A loop tryptophan, just ahead of a Cys-X-X-Cys motif, was the most distinctive residue of the binding site on the target, a TlpA family protein disulfide reductase from Halobacteria. The binder was a helical miniprotein of 92 residues, and each variant was made from the best design so far. Binding was never measured: all structures and outcomes here were computed predictions.

Target sequence: MEPLDVETIDASGSSDGTVTVPQRGQVTVLELFATWCSVCESMMSELTTAHERLGDEVQFVSVTNEPLGETVTRADVSAWWTDHEGAWTLGADTGLTLTQRLDAKGVPYTVVFDADNRITWSHRGRTDASKLETVVERARTE

Starting binder: SLLERVLAIKRRLRRIRQDKRRTRSESLAELREIAEEFLELAEEVGYDEEVEEAVEEVRAARASEVVKVLRQLEYELAKIEAIVRRNRRAQQ

The predicted pose of the binder on its target:
Amino acid sequence: MEPLDVETIDASGSSDGTVTVPQRGQVTVLELFATWCSVCESMMSELTTAHERLGDEVQFVSVTNEPLGETVTRADVSAWWTDHEGAWTLGADTGLTLTQRLDAKGVPYTVVFDADNRITWSHRGRTDASKLETVVERARTE
Amino acid sequence: SLLERVLAIKRRLRRIRQDKRRTRSESLAELREIAEEFLELAEEVGYDEEVEEAVEEVRAARASEVVKVLRQLEYELAKIEAIVRRNRRAQQ
């Protein structure tokens, strides 16, 4: 996949700006989520565990594809992130460019890219930390 | 047009969000009506599986959950709007 610049949100582990996703030369874990999504809330503990175990060499990015504005604001997303102990890069796909390129049709949606920006694994729905670690390790060695 | 129908639903959802005089029960009742119309639109566009899930959430929702299901419907509508706009460009 050709990399995209994704807008980022100031929150724990994340600052306002942009991030390139996926980043060539790294394995990338990308999570699409929405703050209304209860399964996405439950995924945060699994993502936290995987993030802690896999370390900083893996790019972790969570991106909300909610329409940000009057109903859901950047501050609402930042508060949600803090409430669920997020500690890595937090972005927004307000133009839906990333969502459309991935053909993502629901949340949570998890994608793993290898160091050459190829999708090696994707899943709609809940994923536990050990499964995620397994697919990331495969992306590192293959 | 499909886009006009999308924008009409969007305006109805915005009115529910902005009208402070409505009770949560009144808002939920209108959300249920909108959800049914929205499912018909989603079927015409081929994005109905995701909207069926959202409609089930609206049908099951309690009044305390009205903000959550409103956000979910707005989320799905944004996806359909993107599909409809993309399809219009492809036809030009």

## Variant 1: Arg71Tyr

Arg71, on the binder's fourth helix, lay against target Trp36, Thr71 and Val72 and formed a salt bridge with Asp76. With tyrosine there, the design ranked far worse. It could not be placed reliably on the target, perhaps because a rigid ring fitted poorly where a flexible chain had lain.

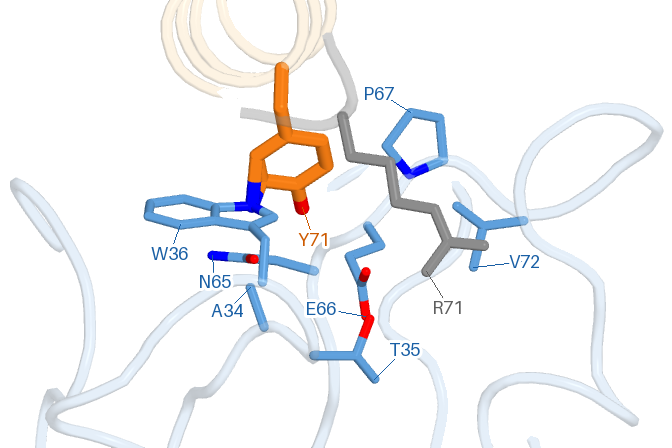
Arg71Tyr near target Trp36 and Val72, with the old side chain gray, the new one orange and target residues blue. These views use one predicted model apiece and draw its polar contacts as dashes; the discussion ignores those that don't recur across predictions.

## Variant 2: Glu50Tyr, Arg71Ser, Lys79Tyr, Arg86Thr

Besides Arg71, these edits replaced binder Glu50 (helix 3), which touched target Lys105; Lys79 (helix 4), which touched target Leu96 and Thr99; and Arg86 (helix 4), which grazed target Gln100. The combination ranked far worse. No dependable complex emerged, and no single edit could be blamed.

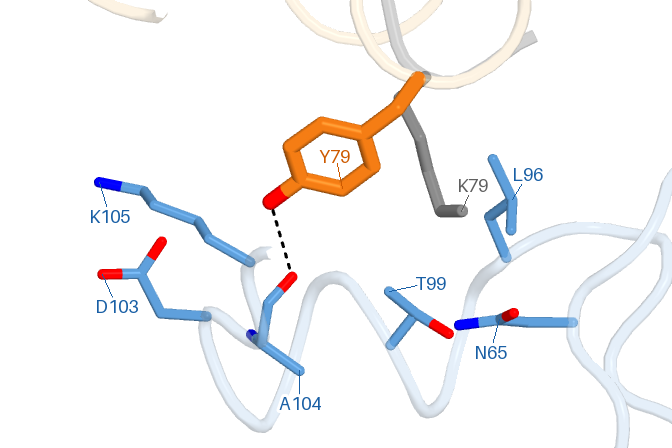
Lys79Tyr near target Leu96, Thr99 and Lys105.

## Variant 3: Arg17Lys, Glu50His, Glu53Arg, Arg86Gln

Binder Arg17 (helix 1) paired with target Glu70 and hydrogen-bonded to Thr71, while binder Glu53 (helix 3) paired with target Arg124. Changing both, along with Glu50 and Arg86, gave a worse-ranked design. Its placement was uncertain; the new Arg53 may have repelled target Arg124, but that edit was not tested alone.

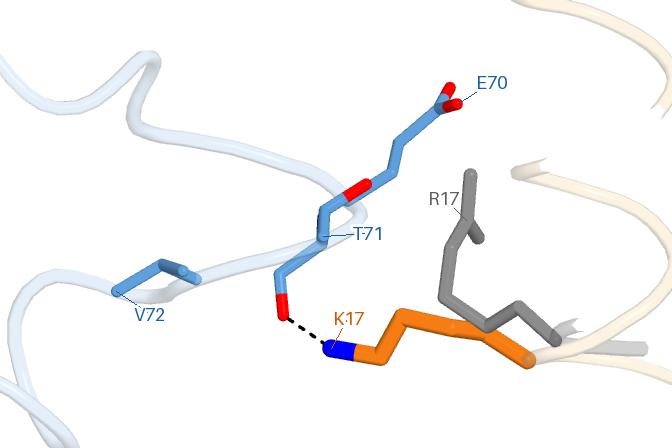
Arg17Lys beside target Glu70, Thr71 and Val72.

## Variant 4: Glu53Ala, Arg71Trp, Gln72His, Lys79Arg

Binder Arg71 and Gln72 both rested on target Trp36, Glu53 paired with target Arg124, and Lys79 met target Leu96 and Thr99. The variant ranked far worse and lacked a well-defined binding mode. Bulk at position 71 and lost salt bridges were possible, inseparable causes.

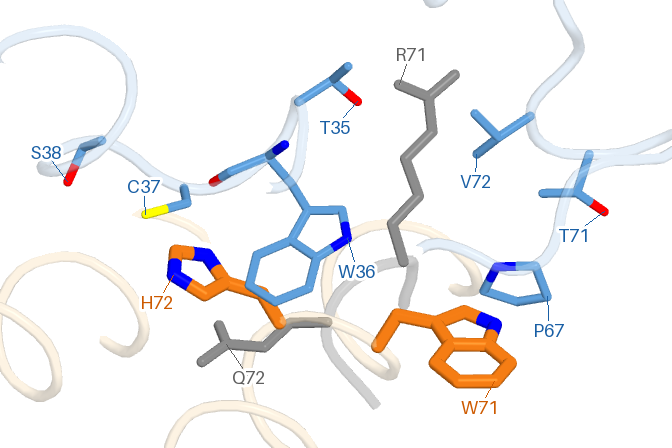
Arg71Trp and Gln72His near target Trp36, Ser38 and Thr71.

## Variant 5: Lys79Glu

This edit reversed the charge of the side chain lying on target Leu96 and Thr99. The result ranked far worse, with no trustworthy placement. Lysine had probably offered the leucine its hydrocarbon stem, whereas the shorter glutamate would bring a charge close to that nonpolar surface.

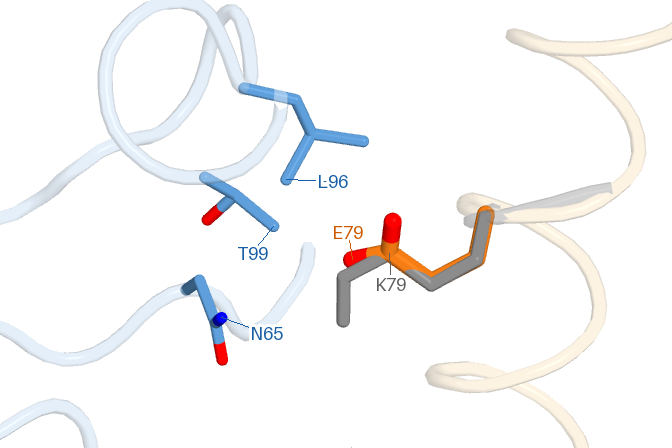
Lys79Glu, laid onto the earlier design's pose, near target Leu96 and Thr99.

## Variant 6: Lys79Ile

The same lysine, against target Leu96 and Thr99, next became isoleucine. This design ranked far better, and the edit was carried forward. Ile79 packed against target Leu96, suggesting that the patch favored a compact hydrophobic partner with no charge to bury.

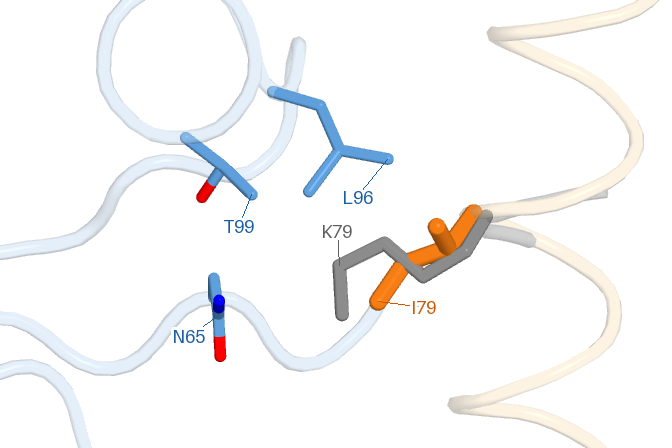
Lys79Ile beside target Asn65, Leu96 and Thr99.

## Variant 7: Ala82Pro

The backbone of binder Ala82, on helix 4, hydrogen-bonded to target Gln100. Proline ranked far worse. It kept no stable contact, and binder Tyr75 lost touch with target Val107. Lacking an amide hydrogen, proline probably distorted the helix that carried most of the interface.

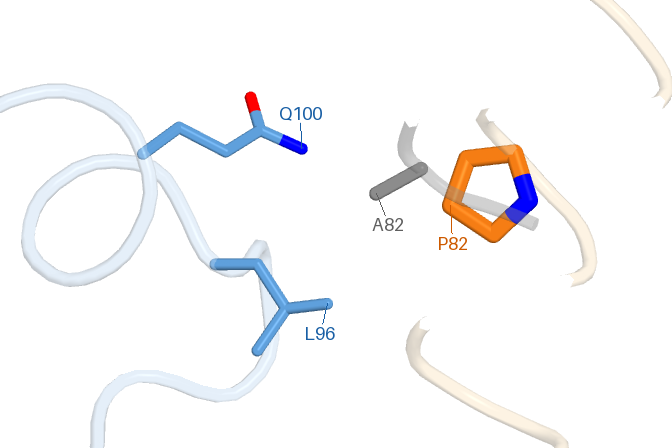
Ala82Pro near target Leu96 and Gln100.

## Variant 8: Lys68Arg

Binder Lys68, on helix 4, leaned on target Trp36. Arginine left the ranking essentially unchanged and was not kept. It made the same contact, as might be expected of another long, positive side chain beside an indole ring.

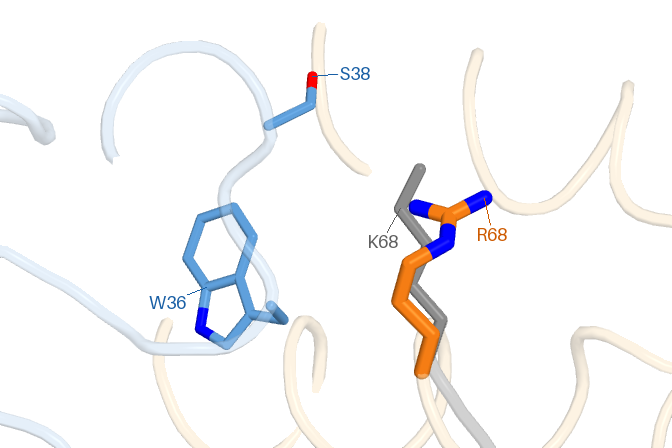
Lys68Arg beside target Trp36 and Ser38.

## Variant 9: Tyr75Lys

Binder Tyr75, on helix 4, nestled among target Ala34, Trp36, Asn65, Glu66 and Val107 and hydrogen-bonded to Asn65. The lysine variant ranked far worse and had no reliable docked position. A flexible, charged chain was presumably a poor substitute in this partly nonpolar hollow.

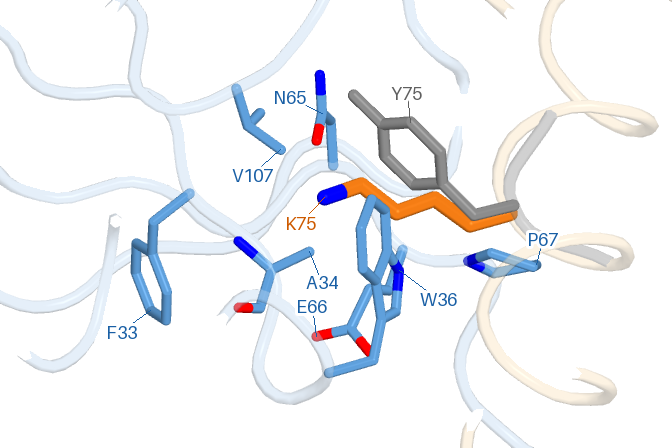
Tyr75Lys, laid onto the earlier design's pose, among target Trp36, Asn65 and Val107.

## Variant 10: Arg71Ala

Binder Arg71 still touched target Trp36, Thr71 and Val72, bonding to the Thr71 backbone and pairing with Asp76. Trimmed to alanine, it gave a design that ranked better and became the best so far. Ala71 sat against target Trp36 and Thr71, and binder Glu74 gained a hydrogen bond to that threonine's backbone. A small, helix-favoring residue may have allowed a snugger fit that outweighed the salt bridge.

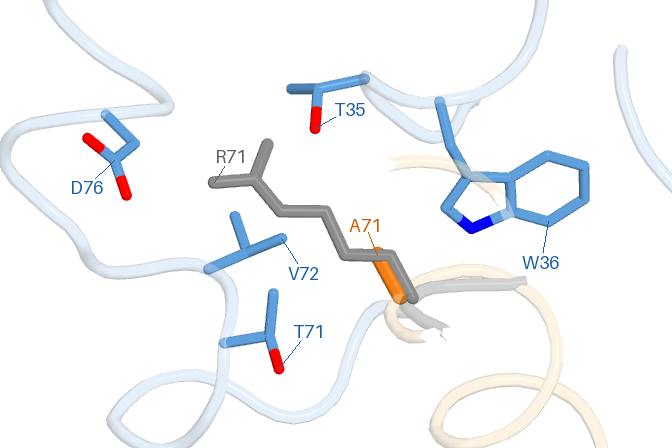
Arg71Ala near target Trp36, Thr71 and Asp76.

## Variant 11: Tyr75Ala

This edit removed the ring that touched target Trp36 and its neighbors, along with the hydrogen bond to Asn65. The design ranked far worse, and its orientation was unresolved. A methyl group probably supplied too little packing, and it offered no polar partner.

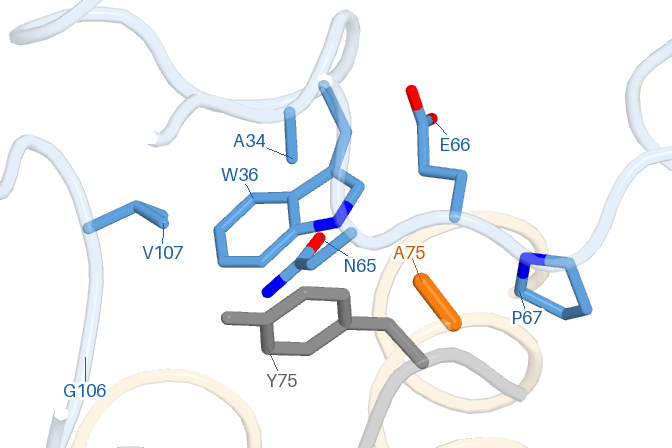
Tyr75Ala among target Trp36, Asn65, Glu66 and Val107.

## Variant 12: Phe38Met

Binder Phe38, on helix 2, had no persistent contact with the target. Methionine ranked better and was retained. It too stayed off the target, and binder Tyr75 lost its contact with target Ala34, so the contacts did not explain the gain.

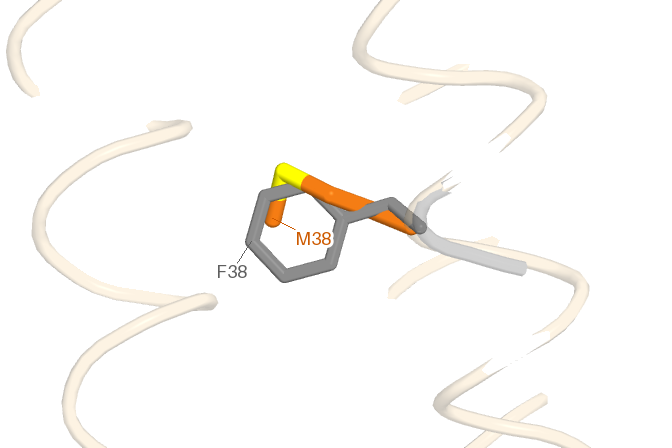
Phe38Met, with no target residue near enough to be drawn.

## Variant 13: Ala78Tyr

Binder Ala78, on helix 4, rested on target Pro67. Tyrosine ranked about the same, so alanine stayed. The ring reached target Glu66 and Leu96 as well as Pro67, but the extra surface apparently added little.

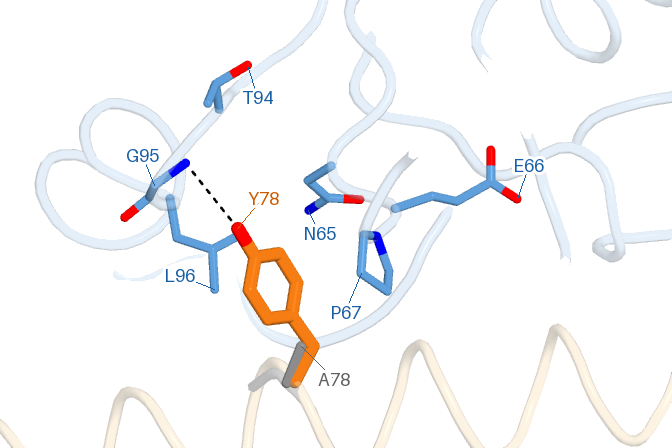
Ala78Tyr beside target Glu66, Pro67 and Leu96.

## Variant 14: Val67Lys

Binder Val67, on helix 4, only brushed target Thr71. The ranking hardly moved with lysine, which was not adopted. Lys67 lay along the threonine and paired with target Asp76; the cost of stripping water from both charges may have offset that attraction.

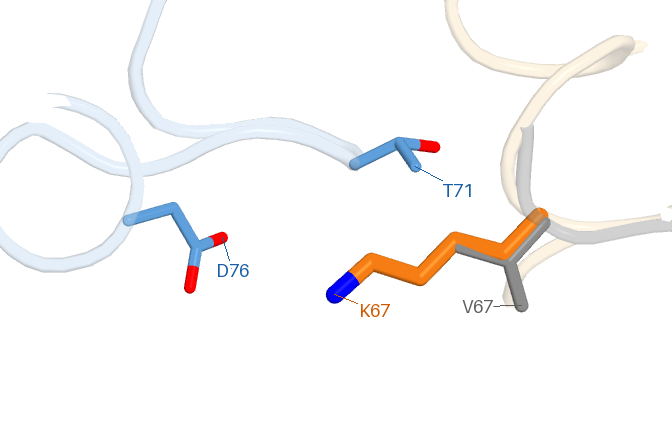
Val67Lys near target Thr71 and Asp76.

## Variant 15: Glu49Met, Glu50Gln, Glu74Gln, Ala78Met

On binder helix 3, Glu49 had no lasting contact and Glu50 touched target Lys105. On helix 4, Glu74 hydrogen-bonded to the side chain and backbone of target Thr71, close to the like-charged Glu70, and Ala78 met target Pro67. Together the edits ranked far worse.

Gln50 gained a bond to the target Lys105 backbone, Met78 reached target Leu96, and binder Arg86 paired with target Asp103. However, Gln74 lost the backbone bond, binder Arg17 and Ala71 stopped packing against target Thr71, and Ala71 also left target Trp36. Loosening there may have outweighed the gains.

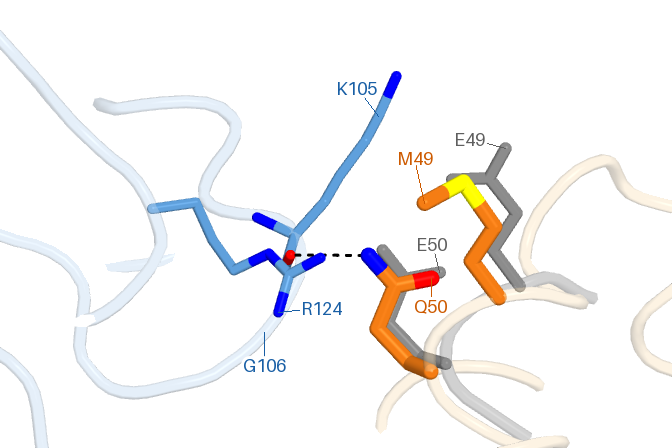
Glu50Gln and Glu49Met with target Lys105, Gly106 and Arg124.

## Variant 16: Glu50Asp, Lys68Glu, Ala71Arg, Ala82Tyr

Binder Glu50 touched target Lys105, Lys68 and Ala71 both met target Trp36, and the Ala82 backbone bonded to target Gln100. This set ranked far worse and yielded no credible complex. It undid the favorable Arg71Ala, although the other edits could also have contributed.

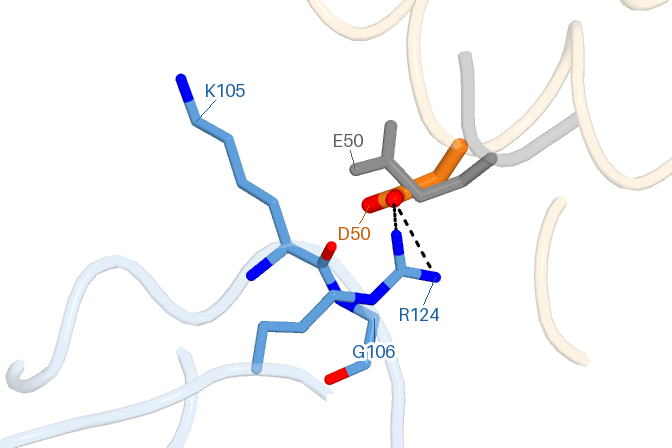
Glu50Asp near target Lys105, Gly106 and Arg124.

## Variant 17: Arg17Lys

Binder Arg17 lay across target Glu70 and Thr71 and formed a salt bridge with the glutamate. Lysine ranked roughly level and was set aside. The salt bridge survived, which may have sufficed. Target Thr71 gained a contact with binder Leu70 but lost its packing with binder positions 17 and 71 and its backbone bond to binder Glu74.

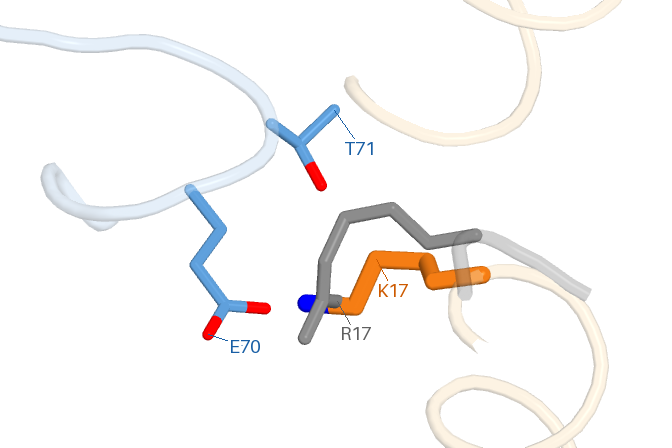
Arg17Lys beside target Glu70 and Thr71.

## Variant 18: Glu50Pro, Gln72Arg, Tyr75Thr, Arg86Glu

Binder Glu50 touched target Lys105, Gln72 met target Trp36, and Arg86 skimmed target Gln100. Binder Tyr75 sat among target Trp36, Asn65, Glu66, Pro67 and Val107. The variant ranked better, and all four edits were carried forward.

Pro50 covered target Lys105 and Gly106, Arg72 stayed on target Trp36 despite nearing the positive Arg124, and Glu86 remained marginal. Thr75 hydrogen-bonded to target Trp36 and packed against it, Asn65 and Glu66. The backbone of binder Gly46 gained a bond to target Lys105, while binder Ile79 and Ala82 reached target Thr99 and Leu96, respectively. Threonine may have been tolerated because, unlike lysine or alanine, it offered an uncharged hydroxyl, but no edit could be credited alone.

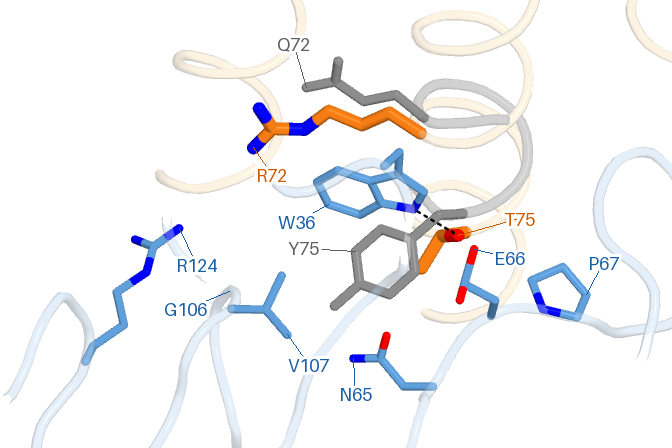
Tyr75Thr and Gln72Arg near target Trp36, Asn65 and Arg124.

## Variant 19: Pro50Ala

Binder Pro50 lay against target Lys105 and Gly106. Alanine made no appreciable difference to the ranking, and proline remained. Ala50 scarcely reached either residue, implying that this packing was dispensable.

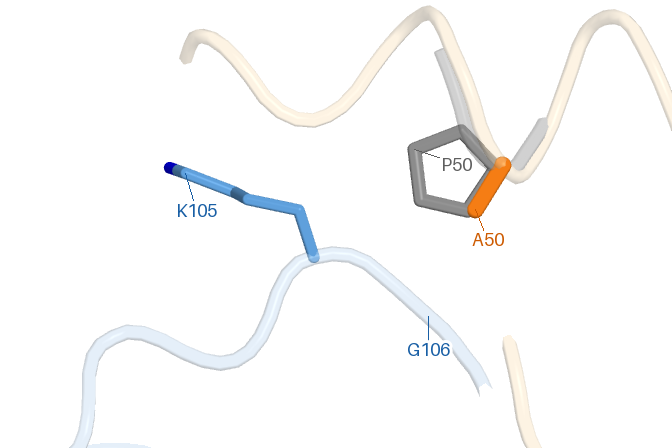
Pro50Ala beside target Lys105 and Gly106.

## The resulting design

Variant 18 was the best overall and ranked far better than the start, with a confidently predicted interface. It carried Phe38Met, Glu50Pro, Arg71Ala, Gln72Arg, Tyr75Thr, Lys79Ile and Arg86Glu.

Final binder: SLLERVLAIKRRLRRIRQDKRRTRSESLAELREIAEEMLELAEEVGYDEPVEEAVEEVRAARASEVVKVLARLETELAIIEAIVRENRRAQQ

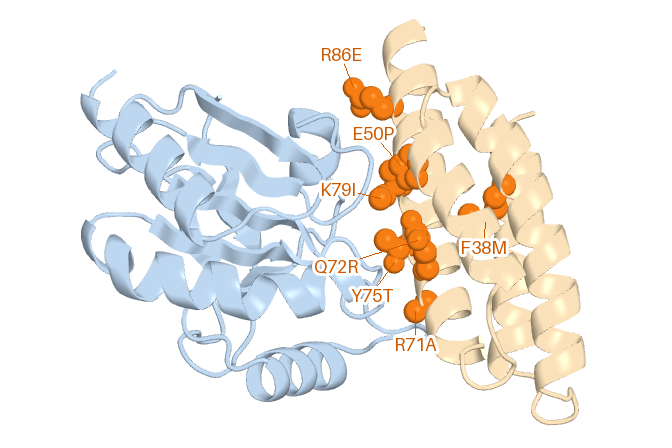
The final complex, with the target pale blue, the binder pale orange and side chains that differ from the start as orange spheres.

The predictions favored an interface carried by binder helix 4, running from target Trp36 to Leu96. The clearest preferences were a compact hydrophobic residue, isoleucine, at binder position 79 and alanine at 71. Position 75 suited an uncharged side chain that could both pack and hydrogen-bond: tyrosine, or threonine with its accompanying edits. Long side chains at 68 and 72 flanked the tryptophan.

Around this core, the favored designs kept a positive residue at binder position 17 for target Glu70, glutamate at 74 for target Thr71, and glutamate at 53 for target Arg124, although neither glutamate was edited alone. Methionine at binder position 38 helped for reasons the interface did not reveal.

The predictions disfavored an aromatic ring at binder position 71, lysine or alanine at 75, glutamate at 79 and proline at 82. Extra contacts from positions 67 and 78 brought no predicted benefit.